Client: One arginine on a target helix meets both CDR1 and CDR2 of my nanobody. The target is a WhiB family transcriptional regulator from Streptomyces: MSETRGIATAQMPNWRTLAACADVVDPDVMFPKPSDAAGTARAKAVCSHCPVRDLCLADALADEGGKTKDRRHGVLGGLTPAQRYGLYNRLRMRQKKQAAA

The starting nanobody is: QVQLVESGGGLVQPGRSLRLSCAASGYTVDYLDLAWYRQAPGKQRELVASIDISDTIKYADSVKGRFTISRDNGKNTVYLQMNSLKPEDTAVYYCNVDNGLYWGQGTQVTVSS

Here is the predicted structure of the unmutated complex.
């Protein structure tokens, strides 16, 4: 496989138009309430086939920064707000451990 | 779609050890809340161990100190190391993702003299 062709697709400025959720009629599908397990499953199913899922997750984490979980919204990159907050904390803890070593 | 396949069950004598494996596909275990549940005949399914996306680990009181949950991101696999097995650990063990969202088919563990 060619690395050069794959890079051009992944770095397109309008990559969001390639997202599986770009075609959903009701955008609230991607914003289930935290207590709505069925809604969360539906949103994650949309993300499970998304060709830009990893870009979406990276973009969400960068945009959210150090926000607490209640200040994060929607299922992005296949992860809920709580899961993205948990991932943020784990990555931050790994950095602290590496710096202390 | 996350798919889960458990392995490593079997028949063992009390006091022995087993390691269960759950191979995941469709998403990385590094980005999942992972758990092991078990169900003995005639009983409800119960949580045995969990490791969430924040690396927070929980164990049922009955297995603390004997069982260890871990994940290997390189193999996309979650493990349950079971030491000092007792007859009451006999059950079908299920791998679980995201608090019940996806389940494996289960692997039988039987502890009997």
């Amino acid at each position: 496989m060619s690395e050069t062709r794959g890079i051009a697709t992944a770095q397109m400025p309008n990559w969001r138009t390639l997202a599986a959720c770009a075609d959903v009629v009701d955008p609230d599908v991607m914003f289930p309430k935290p207590s709505d397990a069925a809604g969360t499953a539906r949103a994650k199913a949309v993300c499970s086939h998304c060709p830009v899922r990893d870009l979406c997750l990276a973009d969400a984490l960068a945009d959210e920064g150090g926000k607490t979980k209640d200040r994060r919204h929607g299922v992005l990159g296949g992860l809920t707000p709580a899961q993205r907050y948990g991932l943020y904390n784990r990555l931050r803890m790994r950095q602290k451990k590496q710096a202390a070593a | 779609q996350v798919q889960l396949v458990e392995s490593g069950g079997g028949l063992v004598q009390p006091g022995r050890s087993l390691r269960l494996s759950c191979a995941a596909s469709g998403y990385t275990v590094d980005y999942l809340d992972l758990a092991w549940y078990r169900q003995a005949p005639g009983k409800q399914r119960e949580l045995v161990a969990s490791i969430d996306i924040s690396d927070t680990i929980k164990y049922a009181d009955s297995v603390k100190g004997r069982f260890t949950i871990s994940r290997d991101n390189g193999k996309n696999t979650v493990y349950l190391q079971m030491n000092s097995l007792k007859p009451e650990d006999t059950a079908v063990y299920y791998c679980n993702v995201d608090n019940g969202l996806y389940w494996g088919q289960g692997t039988q563990v039987t502890v009997s003299s």

Consultant: All structures and binding effects here are computed, not measured, and numbering runs sequentially along each chain. That arginine is target Arg90, on a largely helical site that also includes a loop from Gly77 to Leu79.

Client: Does p.Leu34Val improve the fit to the target?

Consultant: No, predicted binding worsens. Binder Leu34, in CDR1, has no steady target contact, yet valine leaves no reliable pose. Perhaps leucine supports the loop from within.

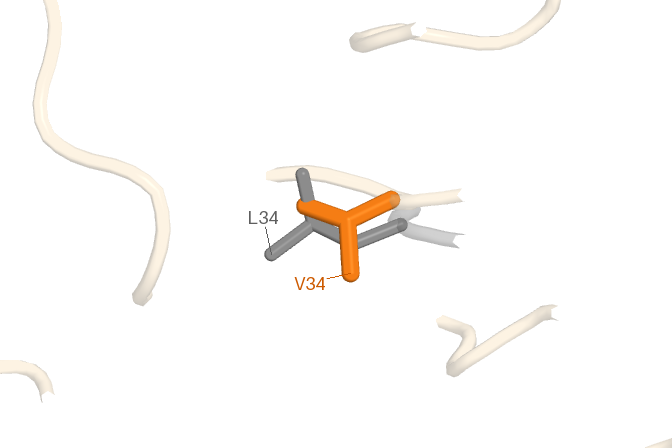
The p.Leu34Val swap has no target residue near enough to draw; close-ups show old side chains gray, new ones orange and target residues blue. Only one of the repeated predictions is pictured each time, with dashes for its possible hydrogen bonds; the text counts only contacts that most of the models share.

Client: Is p.Asp30Glu/p.Leu34Ala/p.Ser54Leu a help or a hindrance?

Consultant: A predicted hindrance, with no dependable pose. Binder Asp30 forms a salt bridge with target Arg90, and Ser54 in CDR2 rests against target Gly86. Larger residues might disturb either fit, but shrinking Leu34 is also suspect.

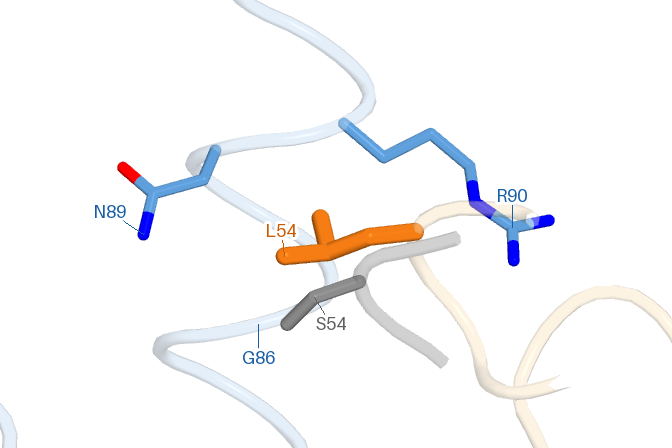
The p.Ser54Leu swap beside target Gly86, Asn89 and Arg90.

Client: Would p.Tyr27Arg/p.Thr28Asp/p.Leu34Val lose grip?

Consultant: Yes, its modelled grip loosens, and its placement is uncertain. In CDR1, Tyr27 lies against target Arg53 and Leu79 and hydrogen-bonds to the Gly77 backbone, while Thr28 has no steady contact. Since Val34 is unfavorable alone, we cannot judge the other swaps.

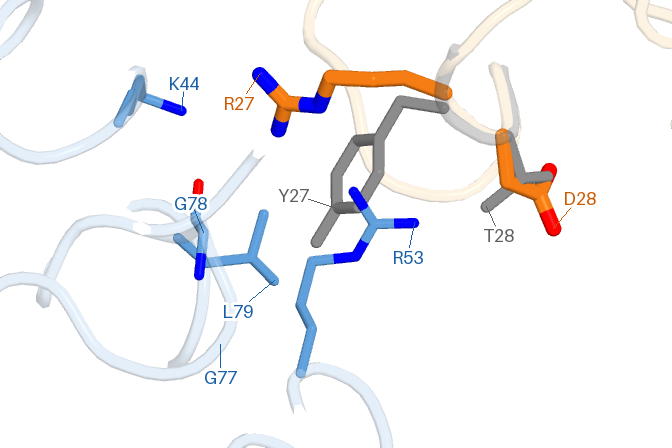
The p.Tyr27Arg/p.Thr28Asp swaps, laid onto the earlier pose, near target Arg53 and Gly77 to Leu79.

Client: Does p.Tyr27Glu improve complementarity?

Consultant: Yes, predicted binding improves. Glutamate trades the tyrosine's contacts for a salt bridge with target Arg53, and binder Asp33 gains a hydrogen bond to target Gln83. Those polar pairings apparently outweigh the lost ring. This becomes the working design.

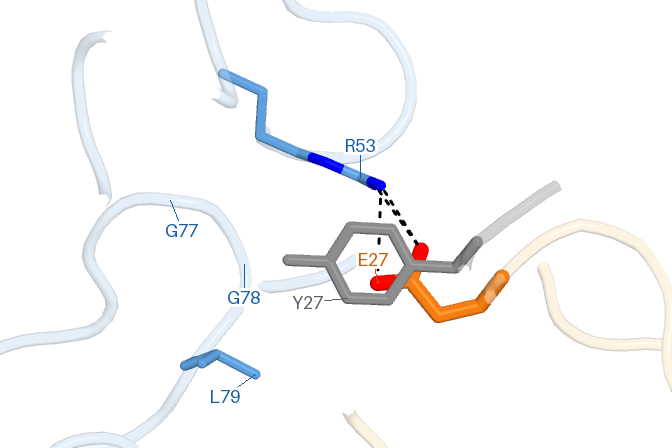
The p.Tyr27Glu swap beside target Arg53 and Gly77 to Leu79.

Client: What is your verdict on p.Tyr31Leu/p.Leu101Phe?

Consultant: A hindrance, by prediction. Binder Tyr31 spans target Leu57 and Leu87, whereas leucine reaches only Leu87. In CDR3, Phe101 touches target Ala41 and Lys44 just as Leu101 does. The lost hydrophobic contact is a plausible cause, though neither swap is isolated.

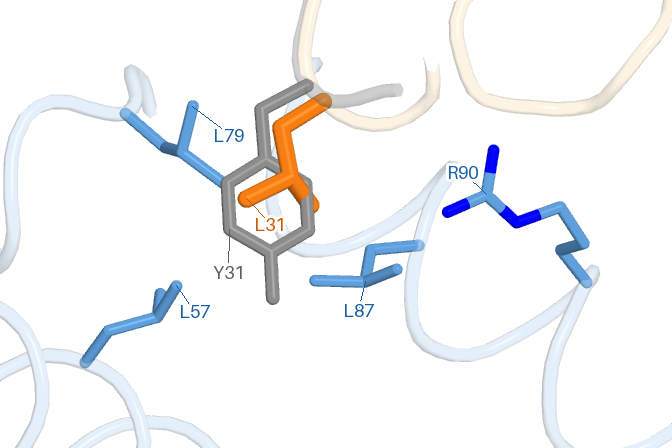
The p.Tyr31Leu swap among target Leu57, Leu79, Leu87 and Arg90.

Client: Would p.Asp98Gln/p.Leu101Val weaken the hold?

Consultant: Yes, the computed hold is far weaker, with no trustworthy pose. Asp98 in CDR3 forms a salt bridge with target Lys44 and a hydrogen bond to Gln83. Glutamine removes the charge, and valine may be too short to cover target Ala41 and Lys44.

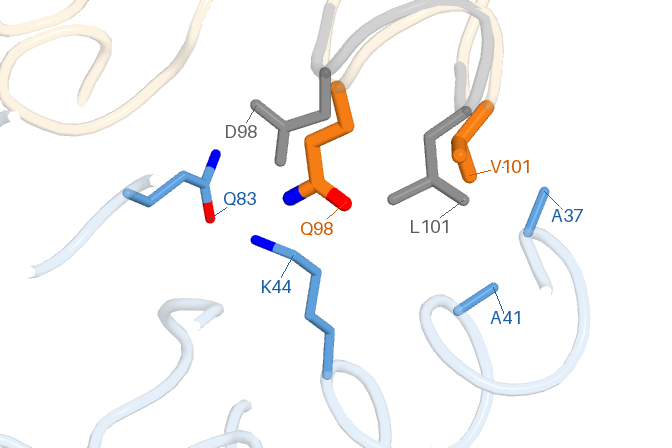
The p.Asp98Gln/p.Leu101Val swaps, laid onto the earlier pose, near target Ala41, Lys44 and Gln83.

Client: Does p.Glu27Arg/p.Thr28Asp/p.Asp30Gln make a better match?

Consultant: Yes, predicted binding improves. Binder Arg27 gives up the salt bridge to target Arg53 but lies along that residue despite their like charges, pairs with target Asp54 and hydrogen-bonds to the Gly77 backbone. Binder Gln30 keeps the backbone hydrogen bond to target Arg90 and replaces the salt bridge with another hydrogen bond. Asp28 makes no steady contact, while binder Gly26 gains a backbone hydrogen bond to target Arg53. The richer network may explain the gain, and all three swaps enter the working design.

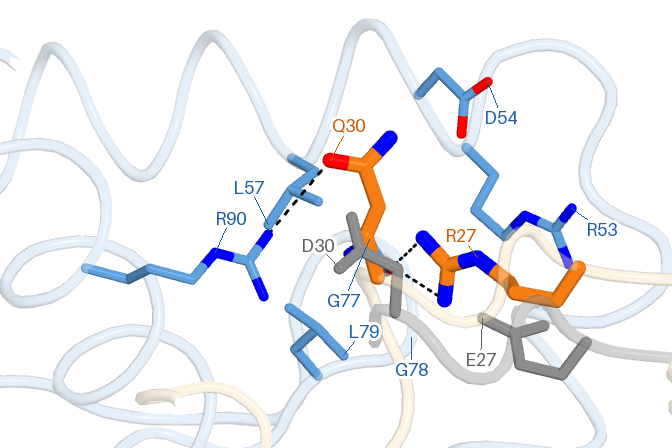
The p.Glu27Arg/p.Asp30Gln swaps beside target Arg53, Asp54, Gly77 and Arg90.

Client: How would you judge p.Tyr31Ile/p.Asp33Asn/p.Ile53His?

Consultant: A large predicted hindrance, leaving no convincing pose. Binder Ile53, in CDR2, nestles against target Leu79, Gln83, Gly86 and Leu87, a mostly nonpolar patch that may suit histidine poorly. The binder also loses its ring at 31 and its charge at 33, so blame cannot be assigned.

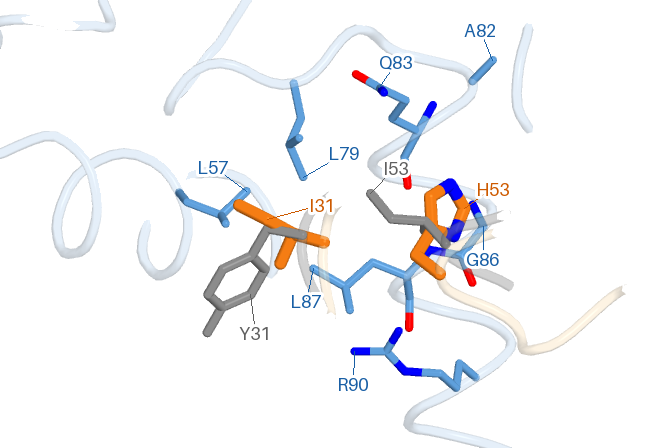
The p.Tyr31Ile/p.Ile53His swaps, laid onto the earlier pose, near target Leu57, Leu79, Gln83 and Leu87.

Client: Would p.Arg27Ile/p.Ile53Glu/p.Ser54Thr loosen the grip?

Consultant: Yes, greatly in the prediction, and no pose is reliable. Isoleucine cannot reproduce Arg27's polar bonds, glutamate brings charge to the patch around target Leu87, and threonine adds bulk beside target Gly86. Any could contribute.

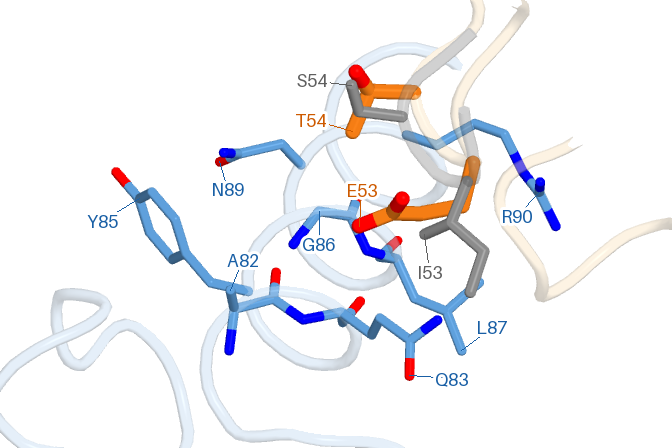
The p.Ile53Glu/p.Ser54Thr swaps, laid onto the earlier pose, near target Gln83, Gly86, Leu87 and Arg90.

Client: Does p.Asp33Thr improve the interface?

Consultant: No, predicted binding is far worse, and the pose becomes uncertain. Asp33 in CDR1 touches and hydrogen-bonds to target Gln83. Threonine can hydrogen-bond too, so this lone swap suggests that aspartate's shape or charge matters.

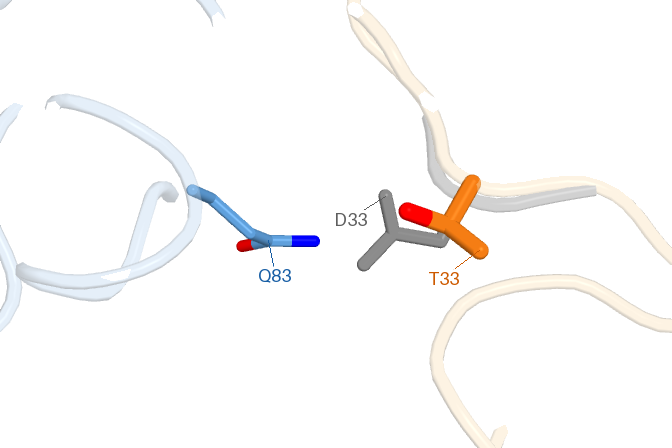
The p.Asp33Thr swap, laid onto the earlier pose, beside target Gln83.

Client: Would p.Arg27Lys/p.Asp33Tyr/p.Asp98Ser help or hinder?

Consultant: It is expected to hinder severely, with no dependable placement. Both binder aspartates that bond to target Gln83 disappear, including the partner of target Lys44. Lysine keeps the charge at 27 but lacks arginine's flat, multi-donor tip.

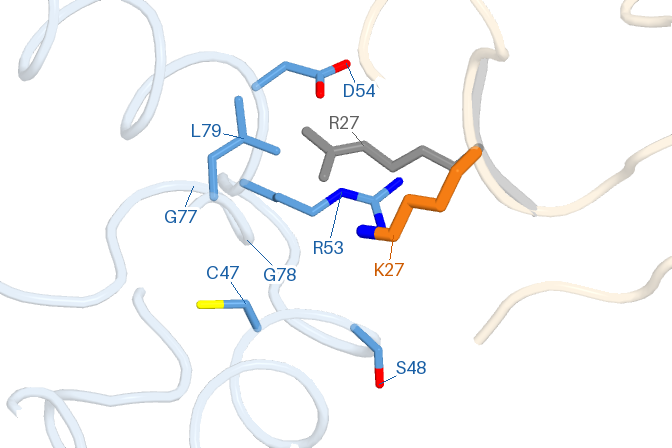
The p.Arg27Lys swap, laid onto the earlier pose, near target Arg53, Asp54 and Gly77.

Client: Would p.Arg27Ser/p.Asp33Phe/p.Ser54Thr cost any grip?

Consultant: Yes, modelled grip falls sharply and no pose stands out. Serine is probably too short to reach target Asp54, and phenylalanine's ring cannot replace the hydrogen bond to target Gln83. Threonine's own effect at binder position 54 stays unresolved.

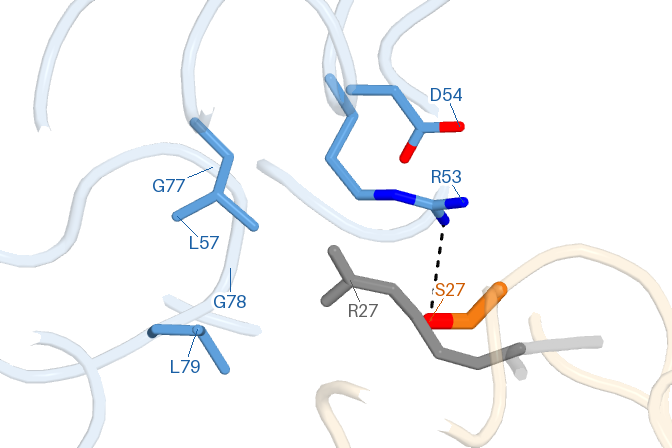
The p.Arg27Ser swap near target Arg53, Asp54 and Gly77.

Client: Does p.Ile53Val give a better fit?

Consultant: No, predicted binding is about unchanged. Valine loses target Leu79 and Gly86 but keeps Gln83, Leu87 and the backbone hydrogen bond to Arg90, suggesting that the outer contacts matter less. The working design keeps isoleucine.

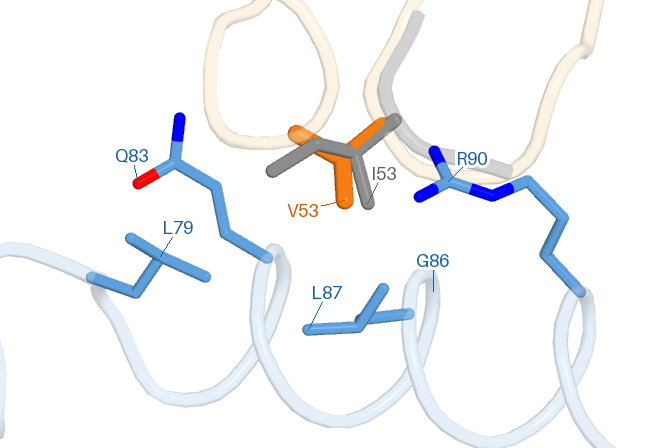
The p.Ile53Val swap among target Leu79, Gln83, Gly86, Leu87 and Arg90.

Client: And your verdict on p.Tyr31Val/p.Asp33Leu?

Consultant: A major hindrance in the prediction, without a credible pose. Valine is probably too small to span target Leu57 and Leu87, and leucine offers target Gln83 no side-chain hydrogen bond.

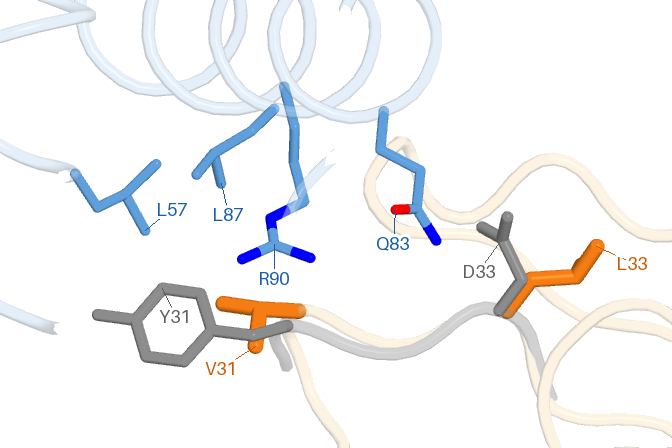
The p.Tyr31Val/p.Asp33Leu swaps, laid onto the earlier pose, near target Leu57, Gln83 and Leu87.

Client: Would p.Gly26Trp/p.Asp52Leu lose grip?

Consultant: No, its predicted grip tightens. Trp26 in CDR1 keeps glycine's backbone hydrogen bond to target Arg53, position 52 in CDR2 still has no steady contact, and binder Ile53 loses touch with target Gly86. The contacts do not explain the gain. Both swaps join the working design.

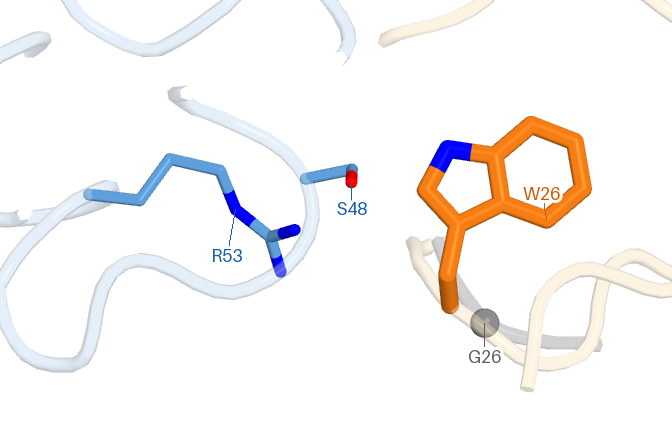
The p.Gly26Trp swap beside target Ser48 and Arg53.

Client: Does p.Arg27Lys/p.Tyr31Phe improve complementarity?

Consultant: No, predicted binding is much worse. Lys27 only grazes target Gly77 to Leu79, losing arginine's contacts with Arg53 and Asp54 and its hydrogen bond to Gly77. Phe31 keeps target Leu87 but loses Leu57, and Trp26 loses its backbone bond. Although both swaps look conservative, together they seem to loosen CDR1.

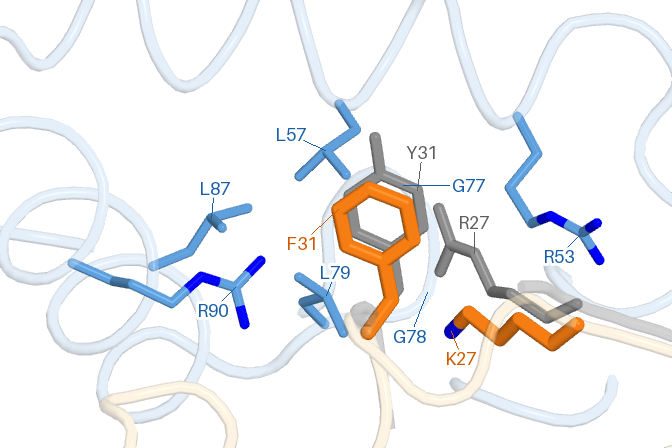
The p.Arg27Lys/p.Tyr31Phe swaps near target Arg53, Leu57, Gly77 to Leu79 and Leu87.

Client: Which design comes out best overall?

Consultant: The one carrying p.Gly26Trp/p.Tyr27Arg/p.Thr28Asp/p.Asp30Gln/p.Asp52Leu. It is predicted to bind far better than the start, with a confidently modelled interface: QVQLVESGGGLVQPGRSLRLSCAASWRDVQYLDLAWYRQAPGKQRELVASILISDTIKYADSVKGRFTISRDNGKNTVYLQMNSLKPEDTAVYYCNVDNGLYWGQGTQVTVSS

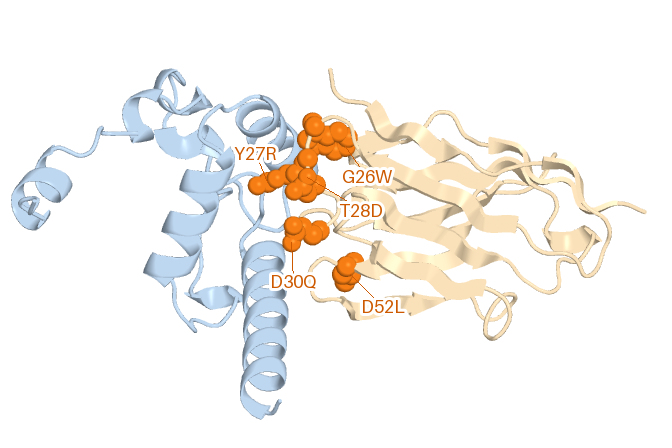
The final complex, with the target pale blue, the binder pale orange and side chains that differ from the start as orange spheres.

Client: So what does this target want from a binder?

Consultant: The predictions favor a nonpolar center ringed by specific polar bonds. At the center, binder Tyr31 spans target Leu57 and Leu87, and position 53 takes isoleucine or valine. Around them, binder Arg27 reaches target Asp54 and Gly77, Gln30 bonds to Arg90, Asp33 to Gln83, and Asp98 to Lys44 and Gln83. Binder Leu101 covers target Ala41 and Lys44, and Ser54 fits against Gly86. Trp26 and Leu52 are favored as a pair, for unclear reasons.

The clearest things to avoid, each supported by a lone swap, are valine at binder position 34 and threonine at 33. Replacing Tyr31 or Asp98, putting lysine at 27, or placing a polar residue at 53 also fares badly in the predictions, though only in combination with other swaps.